Designing a minibinder against Fulvivirga phosphoglycerate mutase

How does a small protein grip a surface where oily rings lie close to charged side chains, mostly on loops? Covering the rings sheds water profitably, but covering a charge is costly unless it finds a partner. This site on phosphoglycerate mutase from Fulvivirga poses that problem to a helical binder of 70 residues.

The target sequence: MKRILLVAFGLLLFYQVYPQSDSITTVILVRHAEKDFAKDGDPVLTENGTARARLLAEILKNQSVDAVYSTPFNRTRQTVEPVASQKTLEVIDYNPFKLEEVIEIIEANKGKTLLISGHSNTVPLILNMMVNEDKYRQLDESDYDNLYIVSYLRKGNAKVLELQYGEVTNN

The starting binder: MTREEFEAVIAELDRKLRLPEGVREALRALLEDEEVEPGSVEPLRRIGDAFDKYLDPEEKAAAMRFMSRV

All structures here are computed, and calculation, not measurement, judges whether a swap strengthens, weakens or maintains binding.

At the outset, the binder's third and fourth helices surround target Phe97, and its tail reaches toward target Lys35 and Arg75. Each candidate carries two swaps and is compared with the parent, the best design so far.

What happens with D49N and M64F? Binder Asp49, in the third helix, grazes target Lys98, while Met64, in the fourth, rests against target Pro72, Phe73, Pro96 and Phe97. The calculation disfavors this candidate and cannot place it reliably on the target. A rigid ring may fit poorly where methionine can bend, but there are no dependable contacts to confirm that.

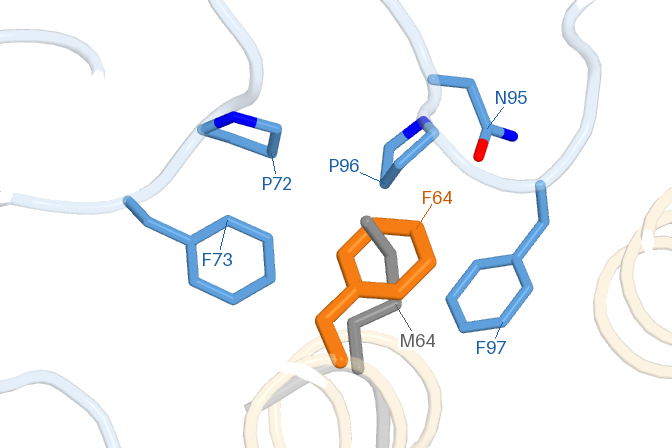
M64F is shown with target Pro72, Phe73, Pro96 and Phe97, the old side chain in gray, the new in orange and the target's residues in blue. Each close-up shows one of several predicted models, with close polar atoms joined by dashes; some don't hold up in repeat predictions, and the text doesn't count them.

What about S68I and V70E in the tail? Binder Ser68 touches target Phe73 and hydrogen-bonds to Arg75, and binder Val70 lies against target Asn121. By the model, this candidate is far more likely to bind, and it becomes the parent. Ile68 keeps the backbone bond to target Arg75 and nestles among Phe73, Pro96, Phe97 and His119. Glu70 forms salt bridges with target Arg31 and Lys35 and backbone hydrogen bonds with Arg31, His32 and Ser120. Added burial and charge pairing plausibly outweigh the like charge of nearby target Glu141, though neither swap can claim the credit alone.

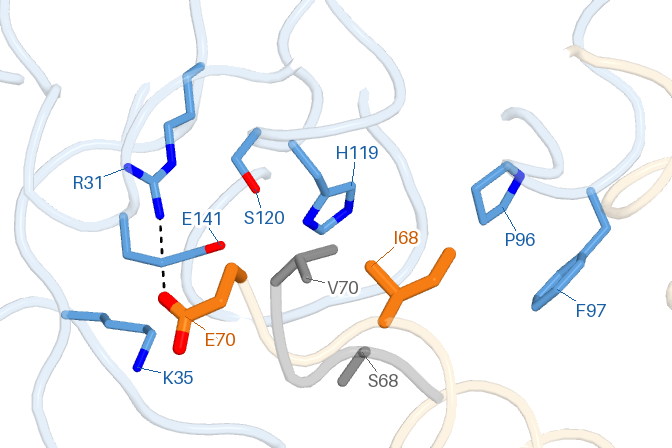
S68I and V70E appear with target Arg31, Lys35, Pro96, Phe97 and His119.

How do I68L and R69E fare? Binder Ile68 sits among the target's rings, while its neighbor Arg69 only brushes target Lys35 and Arg75. The pair is strongly disfavored. Leu68 reaches the same rings but loses the backbone bond to target Arg75, and binder Glu70 loses its bridge to target Arg31. Different branching, the reversed charge or both may shift the tail.

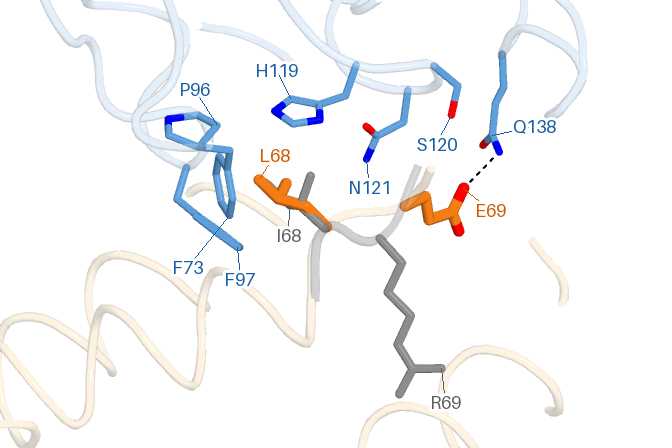
I68L and R69E appear with target Phe73, Pro96, Phe97 and His119.

What follows from M64I and E70K? Binder Met64 now touches target Pro72, Pro96 and Phe97, and binder Glu70 pairs with target Arg31 and Lys35. The model makes binding much less likely. Ile64 trades target Pro72 for Phe73. Lys70 bridges to target Glu141 but gives up the glutamate's bridges and its bond to target Ser120, probably a poor exchange in so positive a neighborhood.

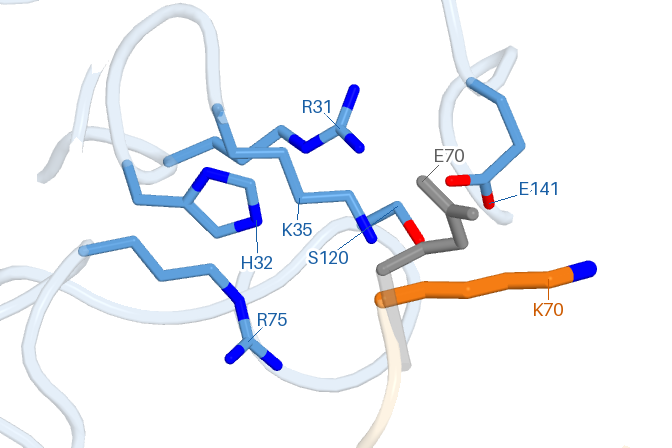
E70K is shown with target Arg31, His32, Lys35 and Glu141.

And L44Q with D49E, in the third helix? Binder Leu44 leans on target Phe97, and in this parent Asp49 forms a salt bridge with target Lys98. The candidate is disfavored by the calculation. Gln44 still meets the ring, but a polar amide presumably covers it less well. Glu49 keeps the negative charge yet holds no lasting contact.

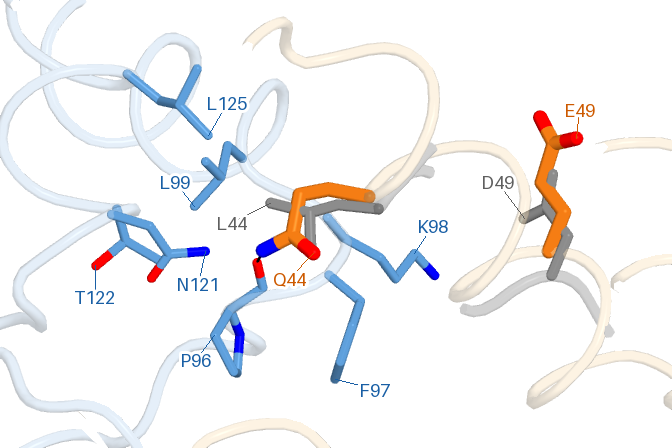
L44Q and D49E appear with target Phe97, Lys98, Leu99 and Leu125.

What do V23A and P43A do? Binder Val23, in the second helix, and Pro43, in the third, have no regular contact with the target. The calculation strongly favors this candidate, which becomes the parent. Neither alanine engages the target, but binder Arg45 gains a hydrogen bond between its backbone and that of target Phe97. Proline lacks an amide hydrogen and constrains a helix, so removing it may let this stretch settle, although Ala23 could contribute too.

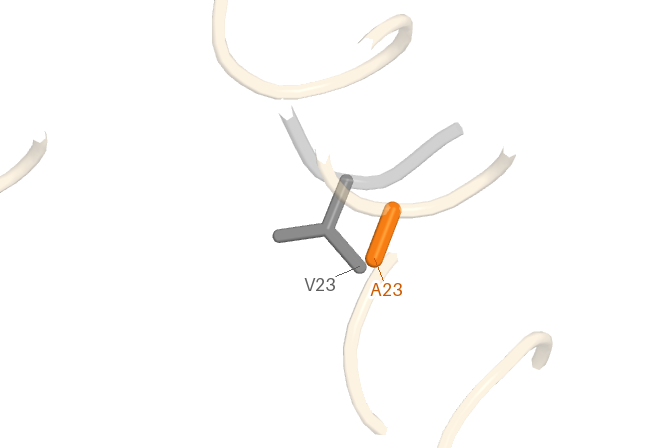
V23A is shown with no target residue near enough to draw.

Where do L44Q and I68S lead? Both old side chains touch target Phe97, and binder Ile68 also meets target Phe73, Pro96 and His119. Binding becomes far less likely, by the model. Gln44 stays on target Phe97, but of those rings Ser68 keeps only Phe73. Binder Phe51 slips off target Phe97, and binder Glu70 loses its links to target Lys35 and Ser120, suggesting that nonpolar packing steadies other contacts.

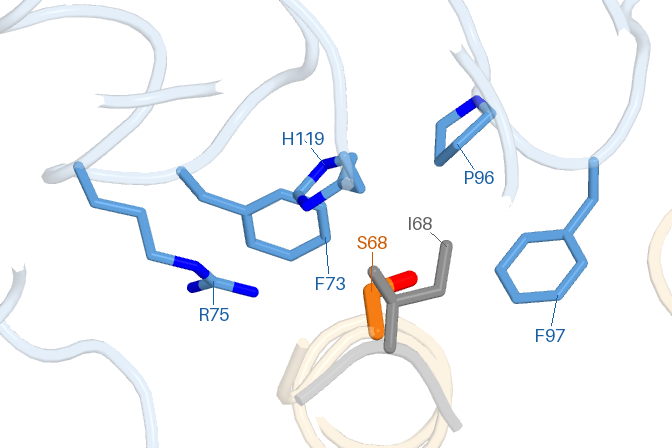
I68S is shown with target Phe73, Arg75, Pro96, Phe97 and His119.

What if the tail takes R69L and E70D? Binder Arg69 is only lightly engaged, whereas Glu70 bridges to target Arg31 and Lys35. The calculation disfavors the change. Leu69 moves among the target's rings, taking over Phe73, Pro96 and the Arg75 bond from binder Ile68. Asp70 keeps the bridge to target Lys35 but not Arg31, perhaps because it is shorter.

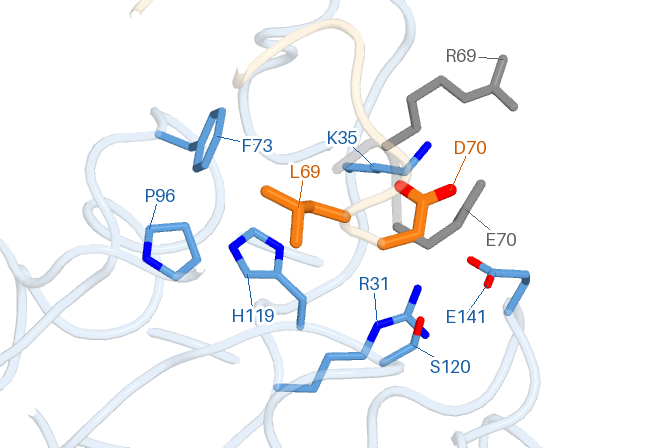
R69L and E70D appear with target Arg31, Lys35, Phe73, Pro96 and His119.

How about R65Q and I68H? Binder Arg65, in the fourth helix, lies along target Gly41, Asp42 and Phe73, and binder Ile68 occupies the ring cluster. This candidate is much less likely to bind, by the model. His68 keeps isoleucine's partners, but Gln65 loses target Gly41, and binder Glu70 loses its bridge to target Arg31 and bond to Ser120. A flat, polar ring may seat the tail differently.

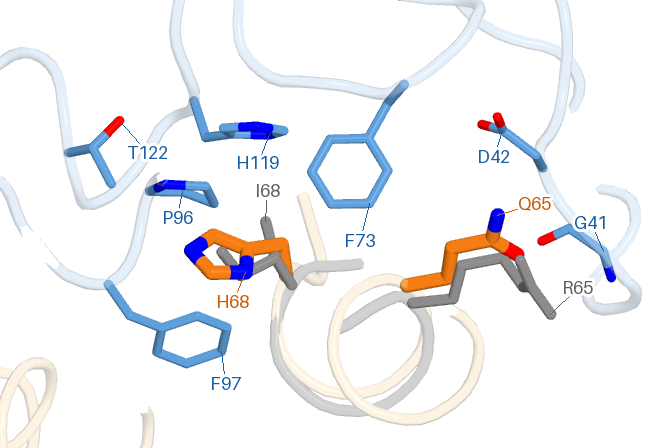
R65Q and I68H appear with target Gly41, Asp42, Phe73, Phe97 and His119.

What comes of F51R and R69K? Binder Phe51, in the third helix, touches target Phe97, and binder Arg69 skims target Lys35 and Arg75. The calculation has no real preference, so the parent stays. Arg51 still lies against the ring, possibly using its carbon chain in place of the aromatic surface, and Lys69 makes a backbone hydrogen bond with target Arg75.

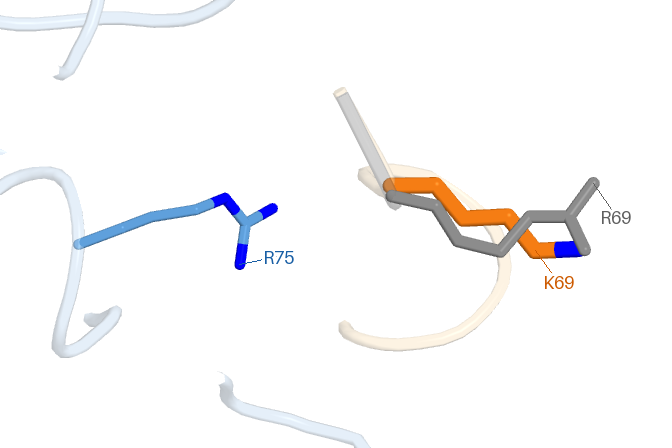
R69K is shown with target Arg75.

What of L44F with M64R? Binder Leu44 and Met64 share target Phe97, and the methionine also covers target Pro72 and Pro96. The pair is heavily disfavored. Phe44 reaches farther, to target Asn121 and Thr122, but Arg64 loses both prolines. A charged group probably suits that nonpolar patch poorly, though the bulkier Phe44 may also cost something.

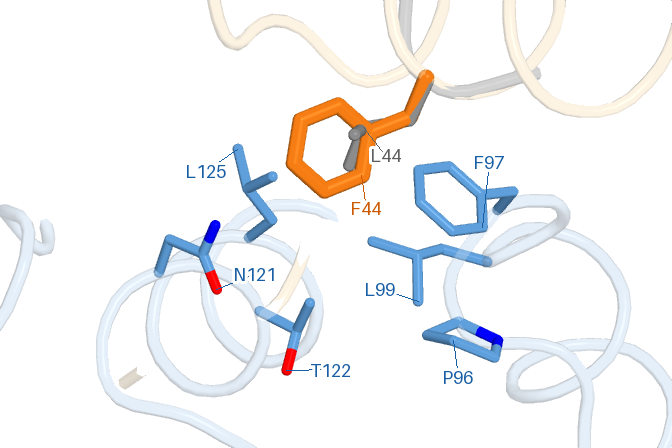
L44F is shown with target Phe97, Asn121, Thr122 and Leu125.

How does the model treat E12A and A26E? Binder Glu12 and Ala26, in the first and second helices, make no sustained target contact. Binding is about as likely as before, and neither swap is kept. The new residues also stay clear of the target, which probably explains the indifference.

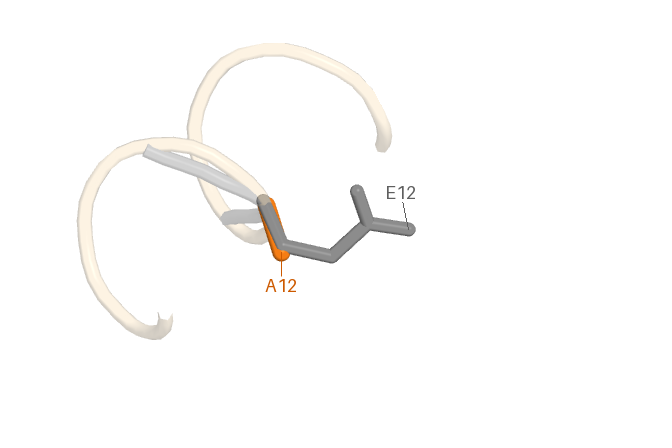
E12A is shown with no target residue in drawing range.

What if L44F comes with E70R? Binder Leu44 contacts target Phe97, and binder Glu70 pairs with target Arg31 and Lys35. The model finds this candidate less likely to bind. Phe44 again adds target Asn121 and Thr122, while Arg70 bridges to target Glu141 instead. Those gains seem not to repay the loss of the acid's partners.

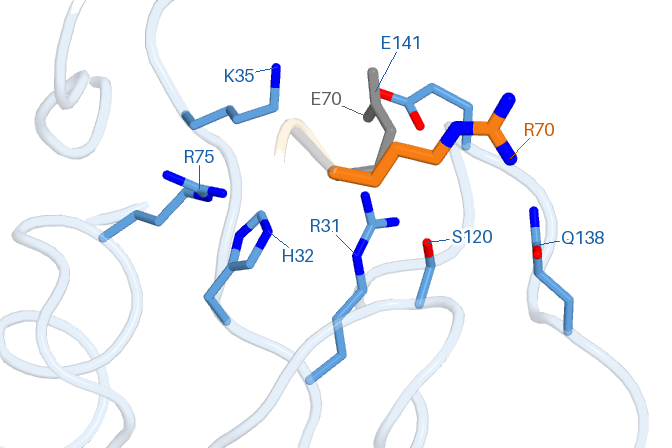
E70R is shown with target Arg31, His32, Lys35 and Glu141.

What should we expect from L44N and D52K? In the third helix, binder Leu44 meets target Phe97 and binder Asp52 pairs with target Lys98. The calculation disfavors them. Asn44 still touches the ring, but Lys52 finds no stable partner, and binder Asp49 also loses target Lys98. Repulsion between the lysines is a plausible contributor.

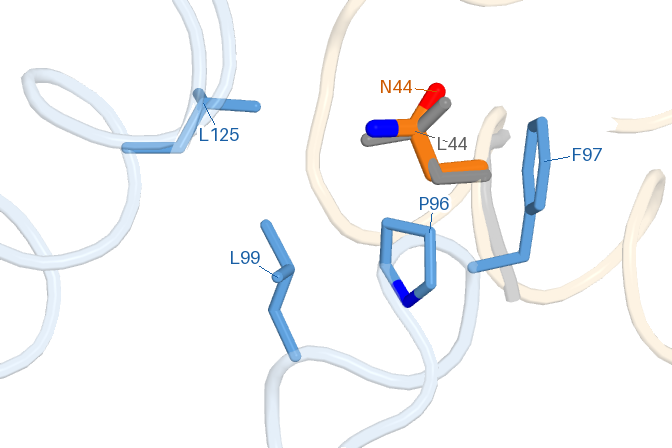
L44N is shown with target Pro96, Phe97, Leu99 and Leu125.

What do two new rings, I47F and E70F, bring? Binder Ile47, in the third helix, touches target Phe97, while binder Glu70 holds target Arg31, Lys35 and Ser120. By the model, binding is far less likely. Phe47 adds no partner. Phe70 has backbone bonds with target His32 and His119 but cannot form salt bridges, which likely explains part of the drop.

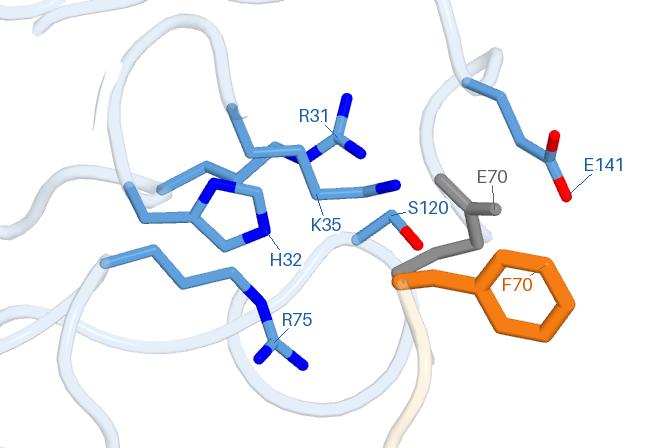
E70F is shown with target Arg31, His32, Lys35 and Glu141.

And the branched pair L44V and D52T? Binder Leu44 rests on target Phe97, and binder Asp52 bridges to target Lys98. This candidate is strongly disfavored. Val44 keeps the ring contact, but the bridges to target Lys98 vanish, along with binder Arg45's backbone bond and binder Met64's contact with target Pro72. Valine and threonine both branch next to the backbone, which may unsettle the third helix.

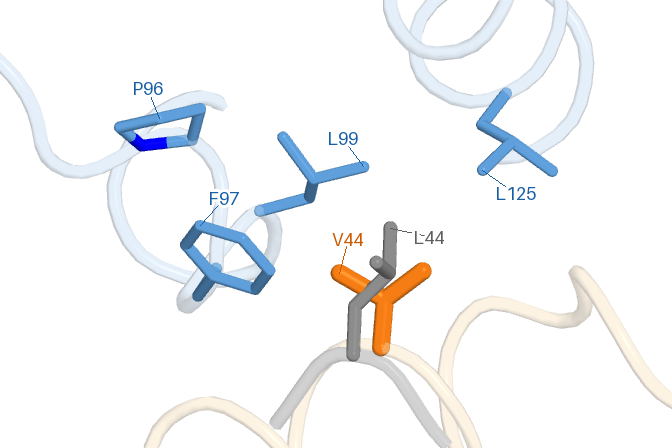
L44V is shown with target Pro96, Phe97, Leu99 and Leu125.

How do R65N and E70R compare with the parent? Binder Arg65 spans target Gly41, Asp42 and Phe73, and binder Glu70 pairs with target Arg31 and Lys35. The candidate is less likely to bind, by the model. Asn65 retains only target Phe73, and Arg70 again turns to target Glu141. Shorter reach and reversed charge may both count.

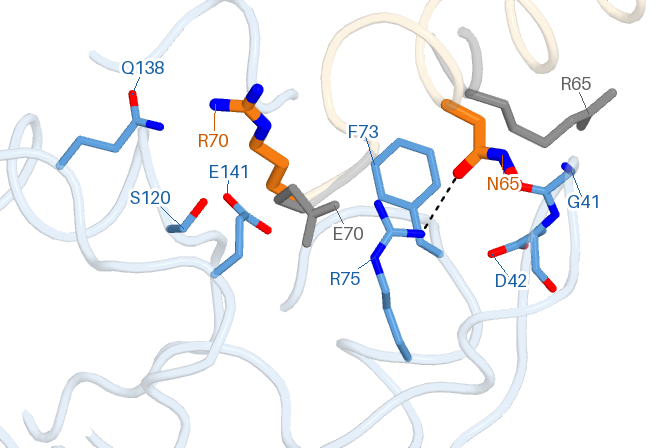
R65N and E70R appear with target Gly41, Asp42, Phe73 and Glu141.

The best design overall carries V23A, P43A, S68I and V70E, and the calculation strongly favors it over the start.

Its sequence: MTREEFEAVIAELDRKLRLPEGAREALRALLEDEEVEPGSVEALRRIGDAFDKYLDPEEKAAAMRFMIRE

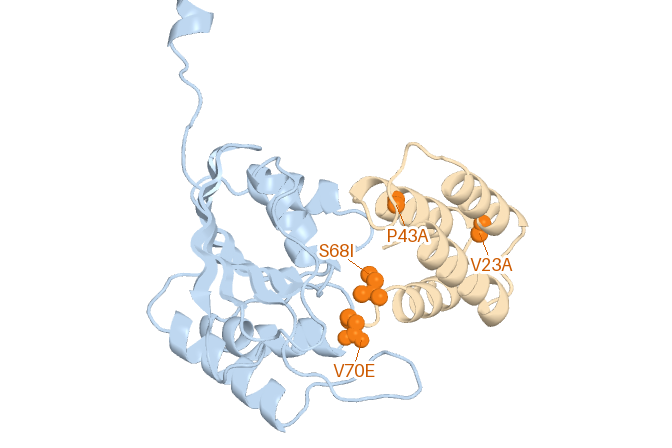
The final complex shows the target in pale blue, the binder in pale orange and the side chains changed from the start as orange spheres.

So what does this target want? The predictions favor a largely nonpolar collar around target Phe97, made of binder Leu44, Ile47, Phe51, Met64 and Met67, with binder Val41 against target Leu125 and Met129. In the tail they favor isoleucine at 68 among the target's rings and glutamate at 70 facing target Arg31 and Lys35. Around this core, binder Asp49 and Asp52 pair with target Lys98, binder Arg45 pairs with target Glu100, and the long binder Arg65 reaches target Gly41 and Asp42. Alanines at binder positions 23 and 43 are favored together, apparently indirectly.

Because swaps come in pairs, the warnings for single binder positions are inferences. Arginine at 51 with lysine at 69 appears tolerated. The predictions disfavor candidates that replace Leu44 or Met64, make 68 polar or differently branched, shorten 65, remove the acid at 52, or put a positive, aromatic or shorter side chain at 70.